Designing a minibinder against a Sphingomonas PAS domain

The surface covered by the binder was a stretch of beta sheet, with its flanking loops and helices, on a PAS domain-containing protein from Sphingomonas. It offered a strand edge for backbone pairing, with methionines and aromatic side chains set among arginines and glutamates.

Target sequence: MFSPDSLPLEFSWSLAERDARLASWPQDSGAIGGRWAFDLITGRMMWERGVYDLFGFEPETQLTRRSAVECYAGESRTAMEQLRAHAIANRRGFTLDVEIAPANGAPNRWMRLIAAPLCARGRAVRLEGVKFEVSPLHRPLRPPR

Starting binder, 63 residues: MTEEEIRLARSLFLFALKDKIPEEEASRAFREILENSKSLEELFRKSERYLSKRFGIKFFNDR

Computed backbone of the complex, before any changes:
């Protein structure tokens, strides 16, 4: 269980680290994943094919943010929403390992979510980043006890 | 379309194509789409068509 008071500081980072954090996706390892974005002004989401594959959605499926969030397991969903709100309000990036239940019924997976706001006129206007599968043997990025 | 709206649309388009094609090619493609768009909605629709056709990239609306 994540402590609400410590979660944003432990898993969030300065936007000066954006390039290094986004480069941490091991594209050549064969890990399923891709780029994503969520436009905070219009509500549009953008997903690369690897993200559909990760969540088990067909590319033809019409999705909403709610549809995607419903794939997150309960504790992962709560932590993600807290970090997302903090990132938007404070213009910080975040990294979180989350458990998802793919929509196609495949076994649950662990996904690394890397997110950073794009800002205009001092406000976050878009979240963007990468989502990729991490090994089941990988230790999740969670606060120690 | 405001300059800020176009700038944000360009940055999303280039983000979607990073490491898929050379940035100069992506910038040229966006400029051509922009020149043939009369509204922000048309700009996004044509951008998505390009991205989907070449790379299977999709946009969704939050509802």
């Amino acid at each position: 269980m994540f402590s609400p008071d410590s979660l944003p500081l432990e898993f969030s980072w300065s936007l000066a680290e954006r390039d290094a954090r986004l480069a941490s996706w091991p594209q050549d390892s064969g890990a399923i994943g891709g780029r994503w974005a969520f436009d905070l002004i219009t509500g549009r989401m953008m997903w690369e094919r690897g993200v559909y594959d990760l969540f088990g959605f067909e590319p033809e499926t019409q999705l909403t943010r709610r549809s995607a969030v419903e794939c997150y397991a309960g504790e992962s969903r709560t932590a993600m929403e807290q970090l997302r709100a903090h990132a938007i309000a404070n213009r910080r990036g975040f990294t979180l390992d989350v458990e998802i239940a793919p929509a196609n019924g495949a076994p649950n997976r662990w996904m690394r979510l890397i997110a950073a706001p794009l800002c205009a006129r001092g406000r976050a206007v878009r979240l963007e980043g990468v989502k990729f599968e991490v090994s089941p043997l990988h230790r999740p990025l969670r606060p120690p006890r | 379309m405001t300059e800020e709206e176009i700038r944000l649309a360009r940055s999303l388009f280039l983000f979607a194509l990073k490491d898929k094609i050379p940035e100069e090619e992506a910038s040229r493609a966006f400029r051509e789409i922009l020149e043939n768009s009369k509204s922000l909605e048309e700009l996004f629709r044509k951008s998505e068509r390009y991205l989907s056709k070449r790379f299977g990239i999709k946009f969704f609306n939050d509802r």

The binder laid its first helix across the sheet and paired a short strand with target Met45 and Trp47. All structures and outcomes here were computed rather than measured, so they remain unverified predictions. Each trial mutated the working design, meaning the best binder so far, and only improvements were carried forward.

Trial 1 changed lysine 58 to tyrosine, and predicted target engagement improved greatly. In the binder's strand, lysine had made a backbone hydrogen bond with target Trp47 and rested against Tyr52. Tyrosine kept both contacts and also reached target Arg49 and Pro59, while binder Gly56 gained a backbone bond to that arginine. A broad ring probably suited this patch better than a flexible chain. Tyr58 entered the working design.

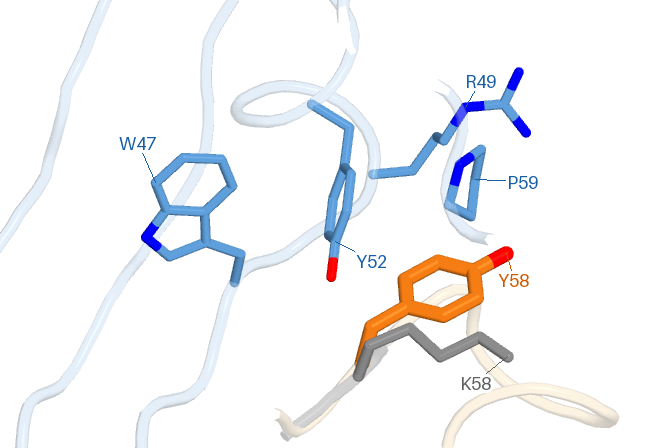
Lysine 58 to tyrosine, with the old side chain gray, the new one orange, and target Trp47, Arg49, Tyr52 and Pro59 blue. In every panel, a dashed line is a polar contact in that particular model; some don't hold up in repeat predictions, and the text doesn't count them.

With phenylalanine 15 to lysine in trial 2, modelled binding weakened sharply. The ring, on the first helix, had lain against target Ala37, Met46 and Glu128. Lysine formed a salt bridge with that glutamate, which apparently could not repay the lost nonpolar packing.

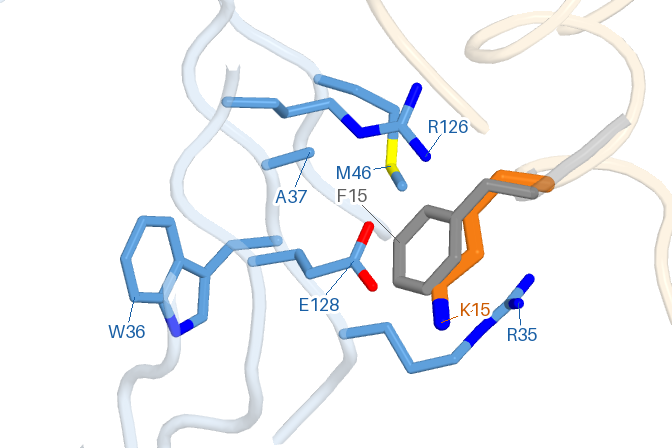
Phenylalanine 15 to lysine, near target Arg35, Ala37, Met46 and Glu128.

In trial 3, the phenylalanine 60 to methionine variant's predicted affinity decreased. Methionine preserved the strand's backbone bond to target Met45 and the contacts with Met45, Trp47, Tyr52 and Leu63, but no longer reached Thr64. A rigid ring may have filled this largely hydrophobic site more snugly.

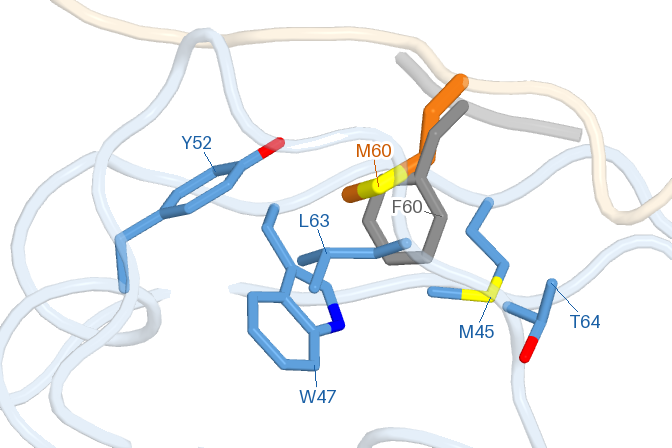
Phenylalanine 60 to methionine, among target Met45, Trp47, Tyr52, Leu63 and Thr64.

Trial 4 built the lysine 20 to aspartate variant, which was computed to be much the weaker binder. This loop lysine had formed a salt bridge with target Glu48, despite lying near the like charge of Arg35. Aspartate lost the bridge and only grazed the arginine, suggesting that the attraction had outweighed the repulsion.

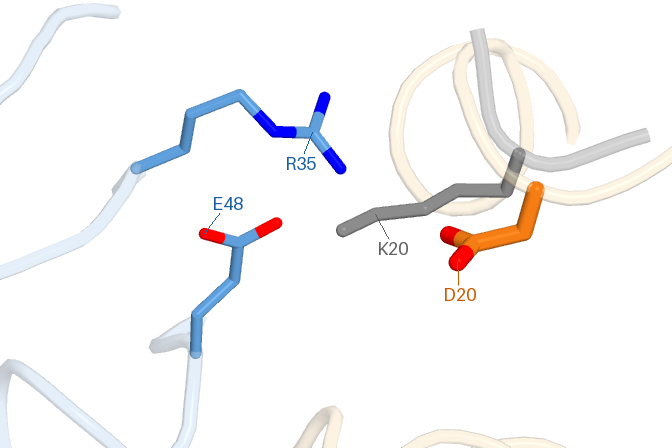
Lysine 20 to aspartate, beside target Arg35 and Glu48.

Next to the working design, trial 5's variant, leucine 8 to asparagine with leucine 17 to glutamate, was predicted to bind far worse. Asparagine gave up the first helix's hydrophobic contacts with target Ile41 and Val125. Binder Leu17 had only brushed target Arg35, and glutamate found no lasting partner. The lost packing was a plausible cause, but neither mutation was tested alone.

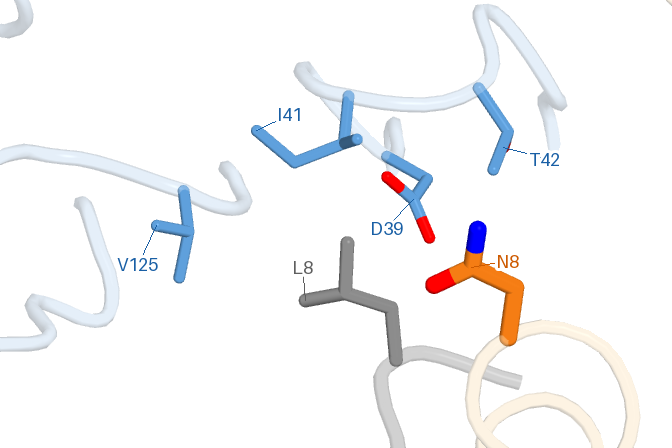
Leucine 8 to asparagine, near target Ile41, Thr42 and Val125.

Trial 6 combined phenylalanine 15 to alanine with aspartate 62 to tryptophan, and predicted engagement was comparable to that of the working design. Alanine shed the ring's contacts with target Ala37, Met46 and Glu128. Tryptophan, in the loop after the binder's strand, retained target Phe38 and Gly43 as partners and spread over Met45, Arg65, Ala68 and Val69. A gain at one site may have offset a loss at the other. Neither mutation was kept.

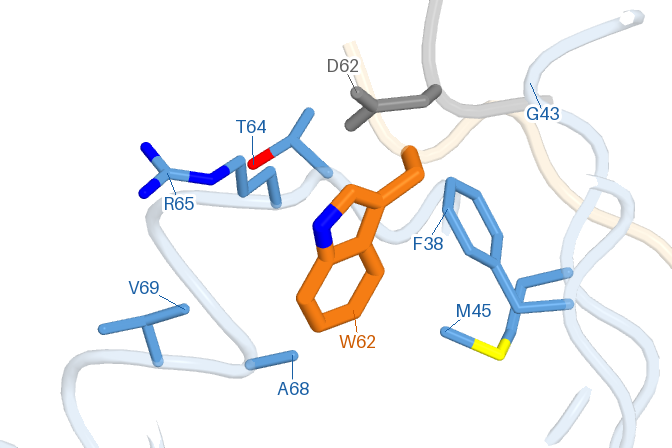
Aspartate 62 to tryptophan, with target Phe38, Gly43, Met45, Arg65, Ala68 and Val69.

With glycine 56 to asparagine in trial 7, modelled binding improved. This loop residue, just before the binder's strand, kept its backbone bond to target Arg49 and now also leaned against that residue. The added contact, or a less flexible loop, may have helped. Asn56 joined the working design.

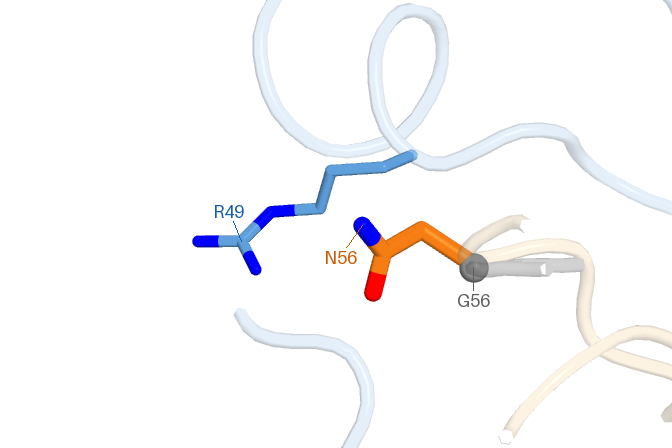
Glycine 56 to asparagine, beside target Arg49.

In trial 8, phenylalanine 15 to glutamine came with phenylalanine 44 to glutamate, and predicted affinity fell steeply. Binder Phe15 had been touching target Arg35, Met46, Glu128 and Gly129, whereas glutamine hardly met the surface. On the binder's third helix, Glu44 added a salt bridge with target Arg44. New charge pairing again seemed a poor substitute for aromatic packing, though either mutation could have contributed.

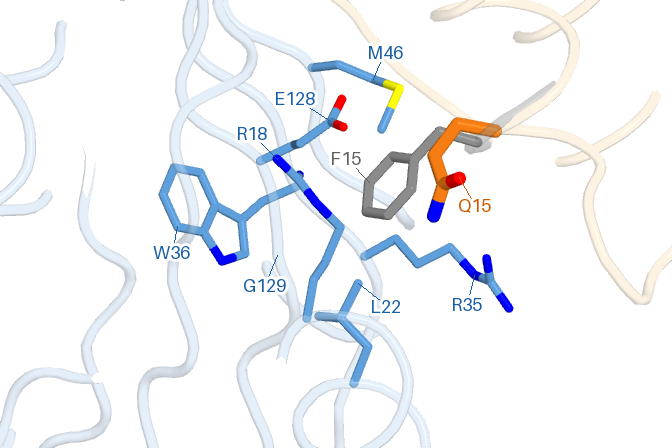
Phenylalanine 15 to glutamine, near target Arg35, Met46, Glu128 and Gly129.

Trial 9 built the serine 27 to alanine variant, predicted to be neither a stronger nor a weaker binder. Neither residue made steady contact with the target from this spot on the second helix, which probably explained the indifference. Serine stayed.

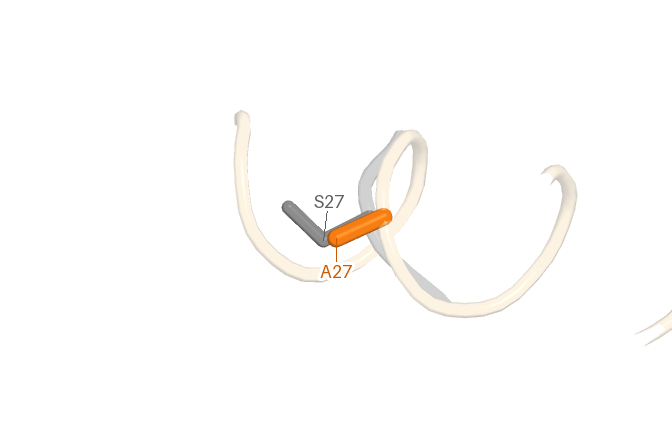
Serine 27 to alanine, with no target residue close enough to be drawn.

Compared with the working design, trial 10's variant, serine 52 to lysine with asparagine 61 to aspartate, was expected to bind better. On the third helix, where serine had lacked a target partner, lysine formed a salt bridge with target Glu60. In the strand, aspartate replaced glancing contacts with packing and a salt bridge to target Arg44. Both new charges met their opposites, so either or both could have helped, and both were carried forward.

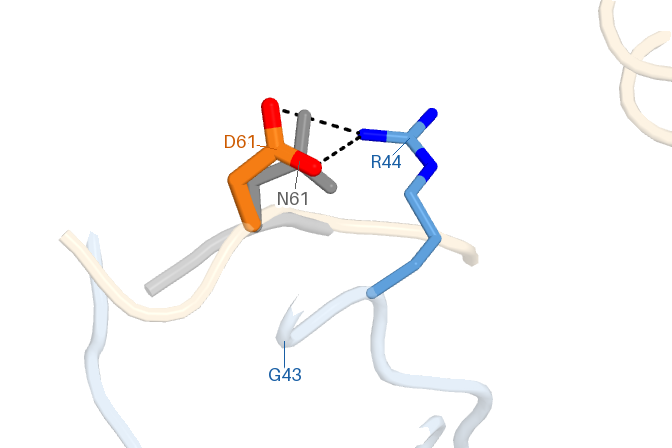
Asparagine 61 to aspartate, beside target Gly43 and Arg44.

Trial 11 changed tyrosine 58 to lysine, and predicted engagement was greatly reduced. Lysine still met target Trp47 and Tyr52 and hydrogen bonded to the backbone of Pro59 and Thr61, but the ring's packing against Arg49, Pro59 and Glu60 disappeared. This reversal of trial 1 supported the inference that the patch favored a broad side chain.

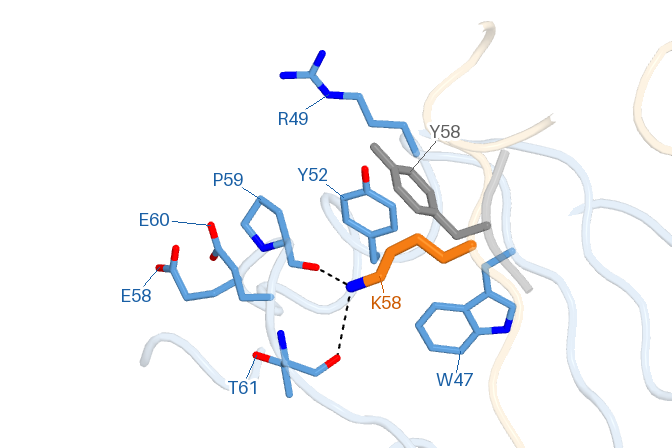
Tyrosine 58 to lysine, among target Trp47, Arg49, Tyr52, Pro59, Glu60 and Thr61.

With asparagine 56 to glutamate in trial 12, modelled binding held steady. Glutamate kept the backbone bond to target Arg49, lay against it and added a salt bridge, but binder Tyr58 lost its own contact with that arginine. The changes may have cancelled, and asparagine remained.

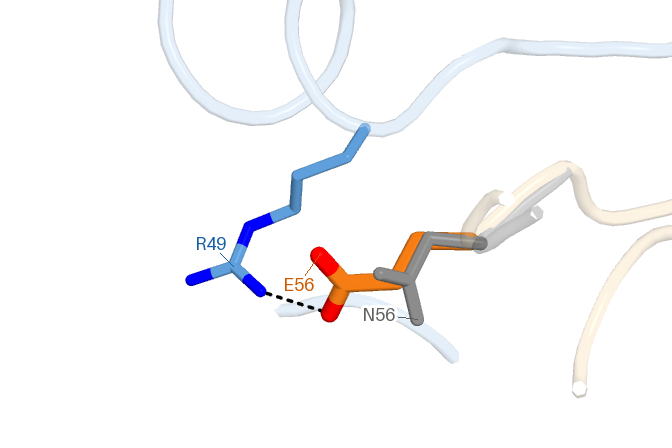
Asparagine 56 to glutamate, beside target Arg49.

In trial 13, lysine 20 to threonine came with phenylalanine 59 to methionine, and computed affinity decreased greatly. Threonine lost the salt bridge to target Glu48, while methionine, in the binder's strand, stayed on target Met46 but left Arg44. The result agreed with trial 4 on the likely value of the bridge, although the two effects could not be separated.

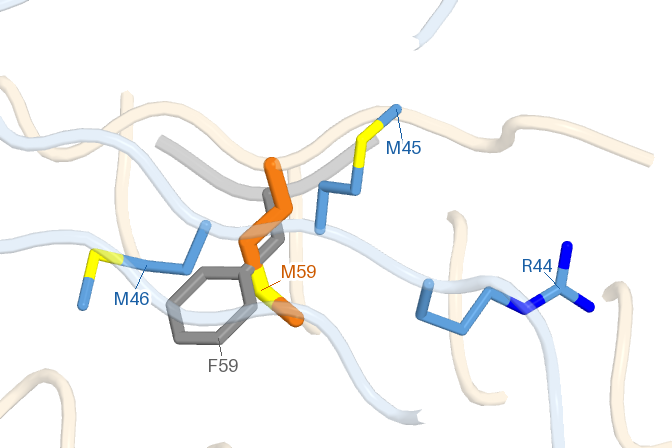
Phenylalanine 59 to methionine, near target Arg44, Met45 and Met46.

Trial 14 built the lysine 18 to glutamine variant, whose predicted binding was about as strong as before. Both side chains rested against target Arg35 from the loop after the first helix, so a positive charge here seemed dispensable. The mutation was not adopted.

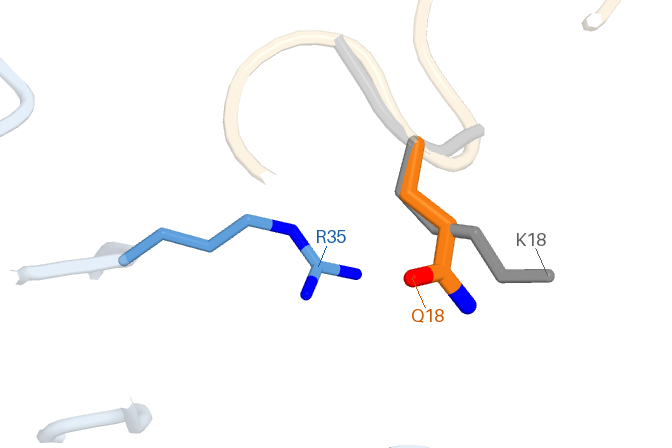
Lysine 18 to glutamine, beside target Arg35.

Next to the working design, trial 15's phenylalanine 15 to leucine variant was predicted to bind far worse. The ring had covered target Arg35, Met46, Glu128 and Gly129, but the variant could not be placed reliably, leaving its contacts unknown. Hydrophobicity alone was apparently not enough to replace the ring.

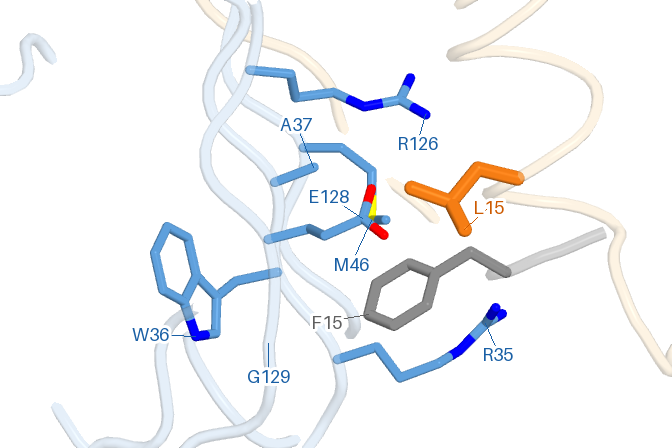
Phenylalanine 15 to leucine, with target Arg35, Met46, Glu128 and Gly129.

Trial 16 changed leucine 12 to isoleucine, and predicted engagement remained comparable. Both isomers lay against target Arg126 from the first helix, although binder Ala16 lost contact with target Met46. The site seemed to tolerate either branching pattern, and leucine was retained.

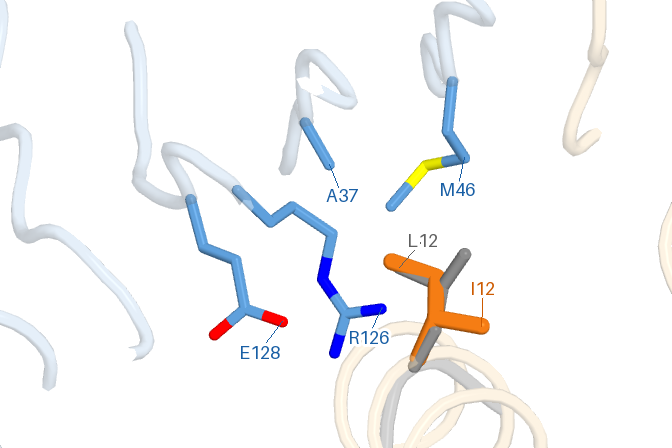
Leucine 12 to isoleucine, near target Ala37, Met46, Arg126 and Glu128.

The best design overall came from trial 10 and carried serine 52 to lysine, glycine 56 to asparagine, lysine 58 to tyrosine and asparagine 61 to aspartate. It was predicted to bind far better than the start, and its interface was modelled with confidence.

Final binder: MTEEEIRLARSLFLFALKDKIPEEEASRAFREILENSKSLEELFRKSERYLKKRFNIYFFDDR

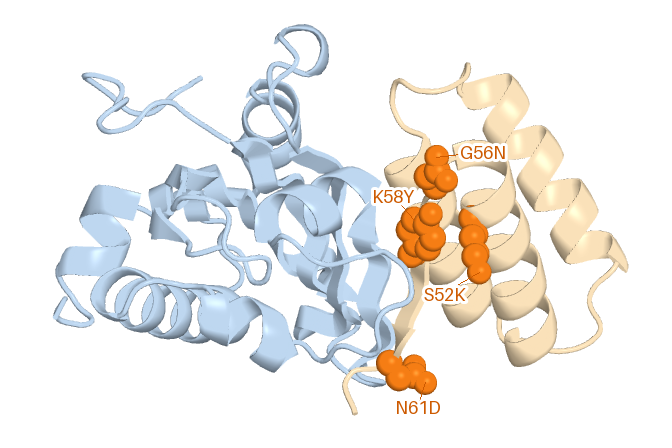
The whole final complex, with the target pale blue, the binder pale orange, and side chains that differ from the start as orange spheres.

Taken together, the predictions favored a binder that paired its backbone with the target's strand edge and set aromatic rings on the surrounding surface. Binder Tyr58 covered the patch around target Tyr52 and Pro59, binder Phe60 sat among target Met45, Trp47 and Leu63, and binder Phe15 lay on target Met46 and Glu128. Position 56 did better with asparagine than glycine, and glutamate served about as well as asparagine. Around this core, the predictions favored complementary charges: binder Lys20 with target Glu48 and, tested only together, binder Lys52 and Asp61 with target Glu60 and Arg44.

Binder positions 12, 18 and 27 tolerated the modest changes tried. The predictions argued against trading the rings for flexible or smaller side chains, even where a salt bridge resulted, and loss of Phe15 was tolerated only alongside tryptophan at position 62. They also disfavored removing Lys20, or making Leu8 and Leu17 polar together.